# Design review: a nanobody against a DUF4783 domain-containing protein

The target is a DUF4783 domain-containing protein from an unclassified Bacteroidota bacterium. The binder is a nanobody, numbered here sequentially along the chain. Every structure and every verdict on binding below is computed, from predicted interfaces; nothing has been measured.

Target sequence: MGFTQTQTIPPVIINALKVGNAAELAKNFNTEVELVILETEEVYSKAQSEIILKDFFAKNKPNDFKILHQGGKEDSKYGIGNLSTSNNVFRVYFLLKMKNEKLLIHQLRIEDNDE

Starting design: EVQLQASGGGLVQAGGSLRLSCAASGRISRTYGMAWFRQAPGKEREFVTAIRLLDGSTSYTDSVKGRFTISRDNAKNTVYLEMNSLKPEDTAVYYCATSPLFLSDIGDDPNLYDYWGQGTQVTVSS

Predicted starting complex, target first:
Amino acid sequence: MGFTQTQTIPPVIINALKVGNAAELAKNFNTEVELVILETEEVYSKAQSEIILKDFFAKNKPNDFKILHQGGKEDSKYGIGNLSTSNNVFRVYFLLKMKNEKLLIHQLRIEDNDE
Amino acid sequence: EVQLQASGGGLVQAGGSLRLSCAASGRISRTYGMAWFRQAPGKEREFVTAIRLLDGSTSYTDSVKGRFTISRDNAKNTVYLEMNSLKPEDTAVYYCATSPLFLSDIGDDPNLYDYWGQGTQVTVSS
């Protein structure tokens, strides 16, 4: 019997964002991810997305991530939060979809919190 | 920052038609979803319909299927709501909203949407 309860946003995703661990975050990616980092938007493979995120986190080292909103349905979850770094606070949006009984990241968006 | 301007509301008799517009300005991308919500007096805001700007995929609440059609004009960053066979229960302030996130099965959660227009009144008389 697995350690399974009503599906929520997996804590591993929240912690990976909080500490800027691109490799750990990428373990939760779908095979392809719609990735929007600031003004760059494209569909990338899991491996490409990890590389892009590693670069982003190296340039913007996170020290905290706080969920502002979350919701969705059994097979589809979303999260919206603020990623605090030494320089800036970024708005992070992510969509999770159920695939083979696991919630995987299908879209991840990081935008300037200038609005 | 995204600014949304909804227009096209008015007074119409039951069975009539209206076309609402929602024009977006500011920083918006093709991956955004745009949605219409409505709020009748004394009721909570409810989801009506949404469209993804990139591919035009849509979702509708059951009570408007077959009567309402959402469409987009990406050249103008505008979405439209064609409302046909209007009923008195369609009376509400109609709000457009947008979000950087869109999947059709979660588009009915108002907390998904970061940016909201002012709304336009639709009144359907019996």

The starting design sits mainly on strands of the target and leans on its long CDR3. There, L101 packs on target Y93, F94 and Q107, L103 on L95 and K97, and I106 on G72 and Y78. Around this greasy core, binder D108 pairs with target K73 and D114 with R91. CDR1 reaches E41, R109 and E111, while R52 in CDR2 forms a salt bridge with E34.

## 1. R27->K with L101->R

R27, in CDR1, makes only marginal contact with target E115. L101, in CDR3, packs on Y93, F94 and Q107. Together, R27->K and L101->R in the binder are predicted to produce looser binding than the starting design, which stays the best design so far. The model settles on no reliable placement for either new side chain. A likely reason is that R101 brings charge to a spot where leucine met aromatic rings, though the pair leaves the blame unassigned.

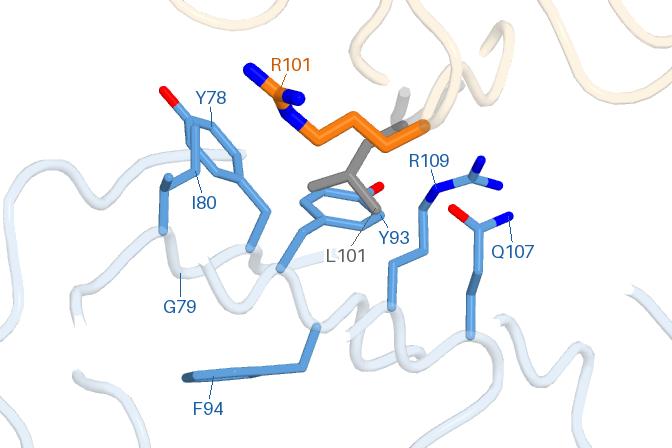
L101->R in the binder, near target Y78, Y93, F94 and Q107, with the old side chain gray, the new one orange and the target blue. These views use one predicted model apiece and draw its polar contacts as dashes; some don't hold up in repeat predictions, and the text doesn't count them.

## 2. L101->I with I106->Y

Both substitutions are in CDR3. L101 has the contacts just described, and I106 packs on target G72 and Y78. Against the target, L101->I with I106->Y is predicted to make for a worse binder, so the starting design is retained. Neither new side chain is placed with confidence. Both remain largely hydrophobic, so the change of shape or size may be at fault, but the variant cannot say at which position.

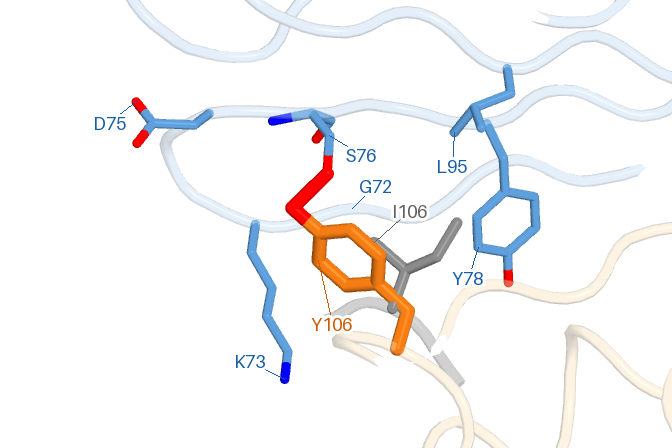
I106->Y in the binder, near target G72, K73, Y78 and L95.

## 3. R52->D

R52, in CDR2, forms a salt bridge with target E34. Replacing it with aspartate reverses the charge. By prediction, R52->D seems to help binding, and it is carried forward. D52 itself has no steady contact with the target. Elsewhere, binder Y32 gains contacts with E34 and E41 but loses its hydrogen bond to E111, and T31 loses one to R109. The contacts do not really explain the gain, since a salt bridge has gone.

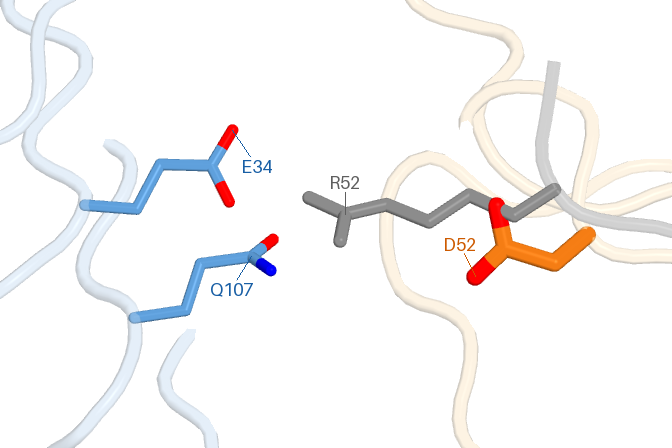
R52->D in the binder, near target E34 and Q107.

## 4. I106->K

In the best design so far, I106 packs on target G72, K73 and Y78. This variant changes it alone, to lysine. I106->K in the binder is predicted to produce much looser binding, and it is dropped. The new side chain has no dependable pose. The probable reason is that a hydrophobic contact is exchanged for a positive charge close to K73, which is also positive.

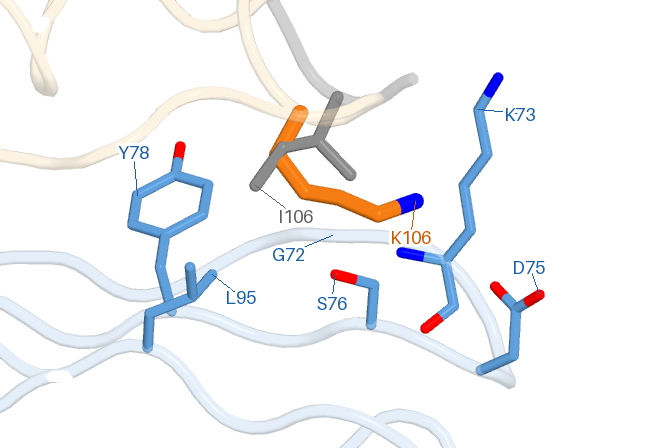
I106->K in the binder, near target G72, K73, S76 and Y78.

## 5. L54->S

L54, in CDR2, only grazes target E34. Against the target, L54->S is predicted to make for a better binder, and it joins R52->D in the best design so far. S54 makes no steady contact. In CDR3, the P100 backbone gains a hydrogen bond to Q107 and L101 now also packs on Y78, while Y32 loses its packing on E34 and Q107. Perhaps a leucine with so little to pack against was worth little here, but the contacts do not settle it.

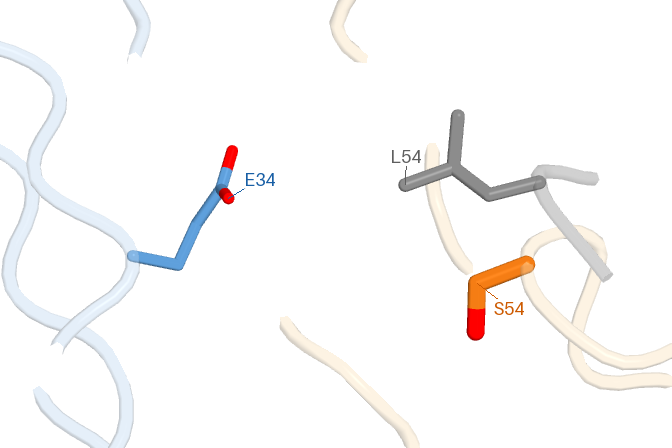
L54->S in the binder, near target E34.

## 6. R30->Q with P100->D

R30, in CDR1, forms a salt bridge with target E111 and lies near the like-charged R109. P100, in CDR3, packs on Y93 and R109, and its backbone hydrogen-bonds to Q107 and R109. By prediction, R30->Q with P100->D seems to hurt binding badly, and neither is kept. Neither new residue has a trustworthy placement. Glutamine cannot replace the charge pairing with E111, which may account for part of the loss; the share due to P100->D is unknown.

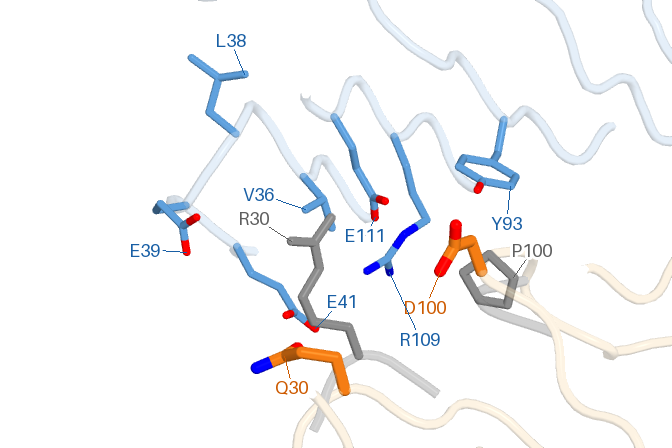
R30->Q and P100->D in the binder, laid onto the earlier design's pose, near target Y93, R109 and E111.

## 7. L101->K

L101 now packs on target Y78, Y93, F94 and Q107, and here it changes alone. L101->K in the binder is predicted to produce much looser binding than the best design so far, which stands. The lysine finds no confident position. The likely reason is polarity: a charged side chain is a poor substitute for leucine against Y78, Y93 and F94.

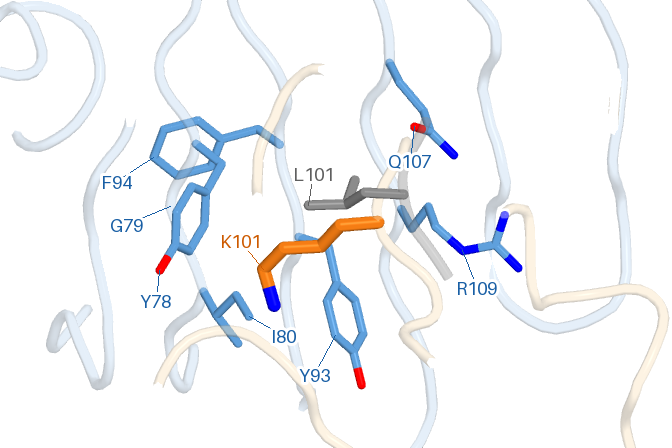
L101->K in the binder, laid onto the earlier design's pose, near target Y78, Y93, F94 and Q107.

## 8. L103->D with D114->E

By this stage L103, in CDR3, has no steady target contact. D114, near the end of the same loop, forms a salt bridge with target R91 and also meets Y93. Against the target, L103->D with D114->E is predicted to make for a better binder, and both are carried forward. D103 packs on L95 and forms a salt bridge with K97; E114 keeps all the contacts of D114. The new charge pairing with K97 is the plausible source of the gain, though the two substitutions are not separated.

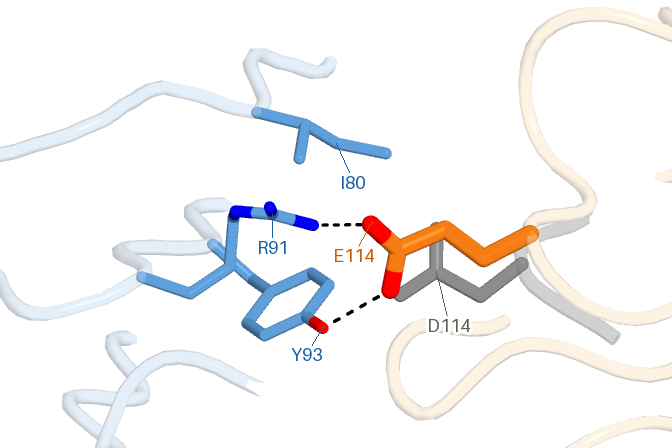
D114->E in the binder, near target I80, R91 and Y93.

## 9. T31->S

T31, in CDR1, packs on target E34 and E41 and hydrogen-bonds to R109. By prediction, T31->S seems not to matter for binding, and T31 stays. S31 keeps the hydrogen bond to R109 but loses the packing. The shared hydroxyl group may be what counts, with the extra methyl group adding little.

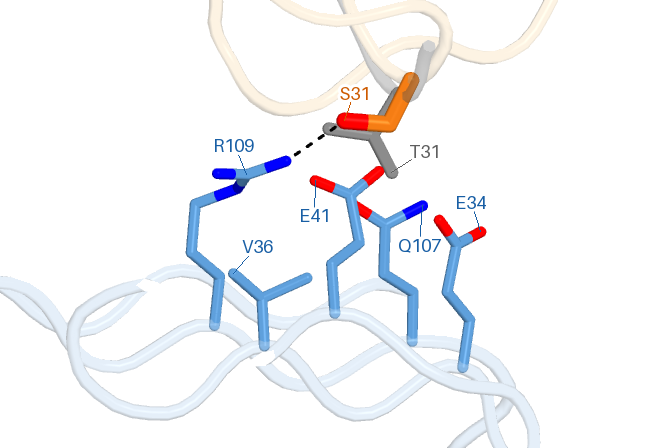
T31->S in the binder, near target E34, E41 and R109.

## 10. P100->N with S104->T

P100 packs on target Y93 and R109 and makes a backbone hydrogen bond to R109. S104, also in CDR3, has no steady contact. P100->N with S104->T in the binder is predicted to produce tighter binding, and both are carried forward. N100 still packs on Y93 and now hydrogen-bonds to Y93 and E111, while T104 remains without steady contact. Asparagine's polar side chain probably suits this mixed surface, though the credit cannot be formally divided.

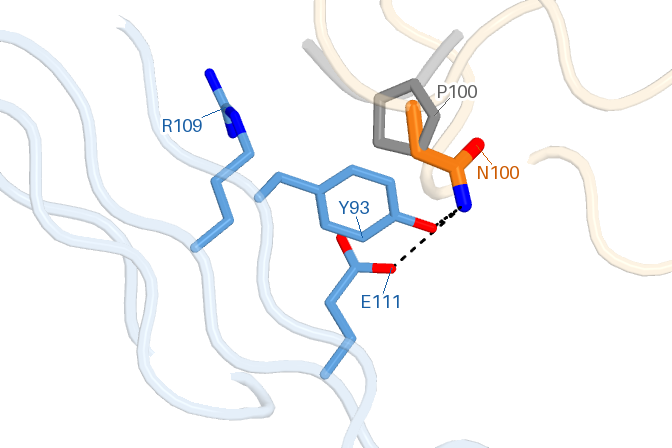
P100->N in the binder, near target Y93, R109 and E111.

## 11. Y32->R with D108->F

Y32, in CDR1, hydrogen-bonds to and packs on target E41 and R109. D108, in CDR3, forms a salt bridge with K73. Against the target, Y32->R with D108->F is predicted to make for a better binder, and both are carried forward. R32 forms salt bridges with E34 and E41, despite lying near R109. F108 packs on G72 and K73, and binder D105 now forms a salt bridge with K73. Pairing arginine with two acids is a likely benefit, but the variant does not isolate it.

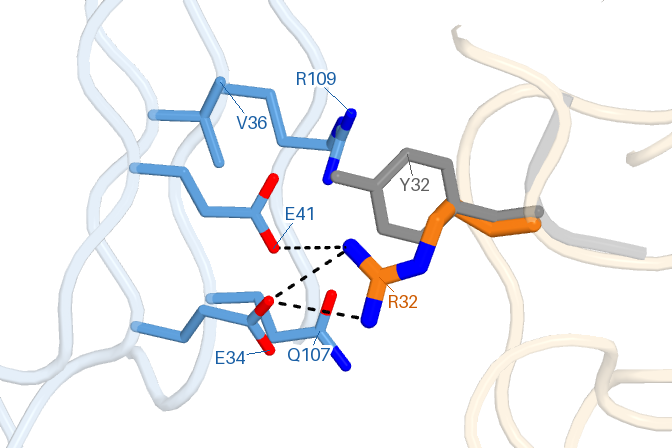
Y32->R in the binder, near target E34, E41 and R109.

## 12. N100->F with D103->N

N100 hydrogen-bonds to target Y93 and E111, packs on Y93, and makes a backbone hydrogen bond to R109. D103 packs on L95 and forms a salt bridge with K97. By prediction, N100->F with D103->N seems to hurt binding, and both are dropped. F100 keeps the packing and the backbone bond but not the side-chain hydrogen bonds; N103 keeps only the packing on L95. Lost polar and charged contacts offer a reasonable explanation, with no way to rank them.

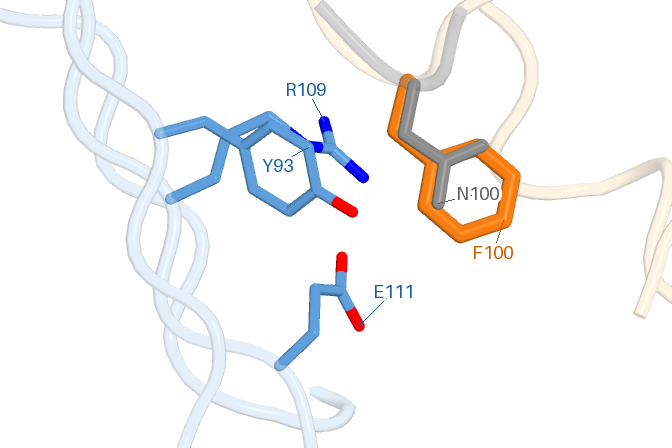
N100->F in the binder, near target Y93, R109 and E111.

## 13. L112->F

L112, late in CDR3, packs on target Y78 and makes a backbone hydrogen bond to it. L112->F in the binder is predicted to produce much looser binding, so L112 stays. F112 retains both contacts, yet L101 loses its packing on Y78 and F108 its packing on G72 and K73. The bulkier ring may disturb its neighbors, though the contacts alone do not prove it.

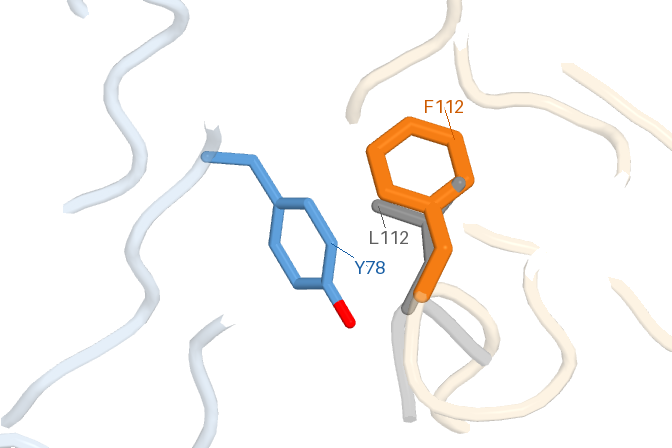
L112->F in the binder, near target Y78.

## 14. R27->H with D105->E

R27 now forms salt bridges with target D112 and D114. D105, in CDR3, packs on K73 and forms salt bridges with K73 and K97. Against the target, R27->H with D105->E is predicted to make for an essentially unchanged binder, and the best design so far is kept. H27 still hydrogen-bonds to and packs on D114. E105 packs on K73 but loses both salt bridges and lies near D75, a like charge. Why those losses cost so little is not clear from the contacts.

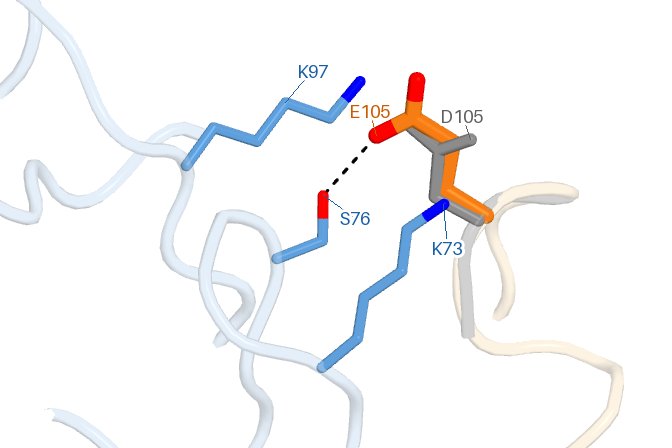
D105->E in the binder, near target K73, S76 and K97.

## 15. D103->Y with D105->E

D103 and D105 start with the contacts already described, sharing K97 as a salt-bridge partner. By prediction, D103->Y with D105->E seems not to matter for binding, and neither is adopted. Y103 packs on target S76, L95 and K97, while E105 keeps its salt bridge with K73 but not the one with K97. Broader packing by tyrosine may offset the lost charge pairing.

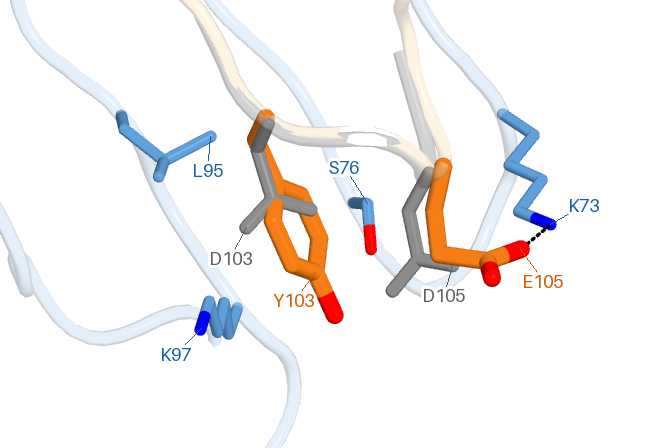
D103->Y and D105->E in the binder, near target K73, S76, L95 and K97.

## 16. F102->S with D105->Y

F102, in CDR3, has only a marginal contact with target Q107, whereas D105 packs on K73 and pairs with K73 and K97. F102->S with D105->Y in the binder is predicted to produce looser binding, and both are dropped. S102 is as marginal as F102 was. Y105 packs on K73 and S76 but cannot form the salt bridges, a likely part of the loss, although F102->S is not cleared.

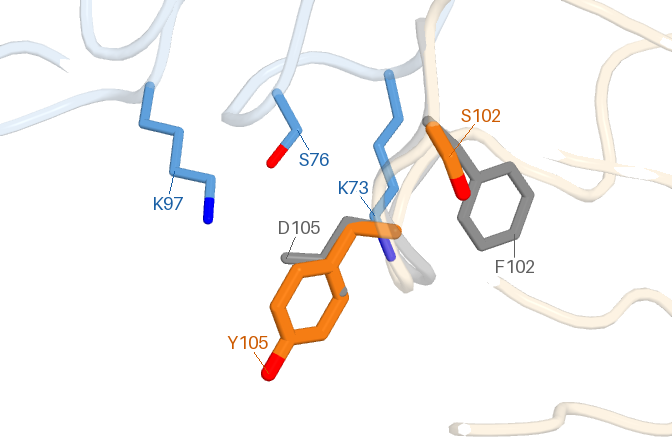
F102->S and D105->Y in the binder, near target K73, S76 and K97.

## The final design

The overall best is the design reached with Y32->R and D108->F. It also carries R52->D, L54->S, L103->D, D114->E, P100->N and S104->T, and is predicted to be far better than the starting design.

Final design: EVQLQASGGGLVQAGGSLRLSCAASGRISRTRGMAWFRQAPGKEREFVTAIDLSDGSTSYTDSVKGRFTISRDNAKNTVYLEMNSLKPEDTAVYYCATSNLFDTDIGFDPNLYEYWGQGTQVTVSS

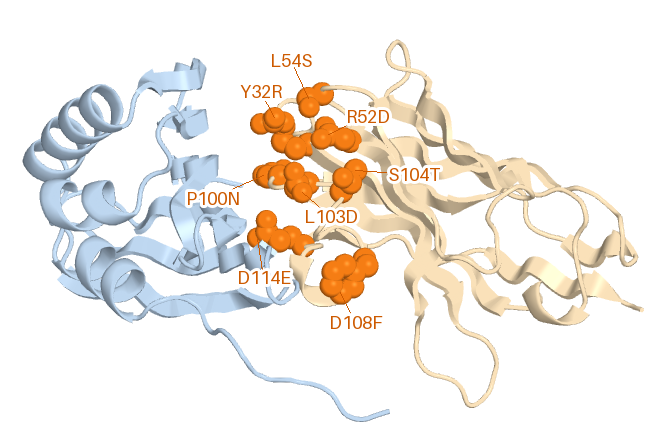
The whole final complex, with the target pale blue, the binder pale orange and the side chains that differ from the start shown as orange spheres.

## What this target wants from a binder

The predictions favor a hydrophobic CDR3 core ringed by matched charges. Position 101 wants leucine against target Y78 and Y93: lysine alone is strongly disfavored, and arginine and isoleucine appear only in losing pairs. Position 106 wants isoleucine, with lysine a clear thing to avoid and tyrosine doubtful. Position 112 wants leucine; phenylalanine is predicted to be much worse.

Around that core, acids suit the basic residues K73, K97 and R91. Aspartate at 103 and glutamate at 114 arrived together in a favored pair. At 105, aspartate or glutamate seems acceptable, while tyrosine appears only in a losing pair. Position 103 may also tolerate tyrosine. On the acidic side, arginines at 30 and 32 face E34, E41, E111 and D112, and keeping positive charge there looks sensible, though no variant tests either position alone. At 100, asparagine is the best supported choice, with aspartate and phenylalanine found only in losing pairs.

CDR2 is more forgiving: aspartate at 52 and serine at 54 are each favored alone, without steady contacts of their own. The main things to avoid are charge within the hydrophobic core and extra bulk at 112.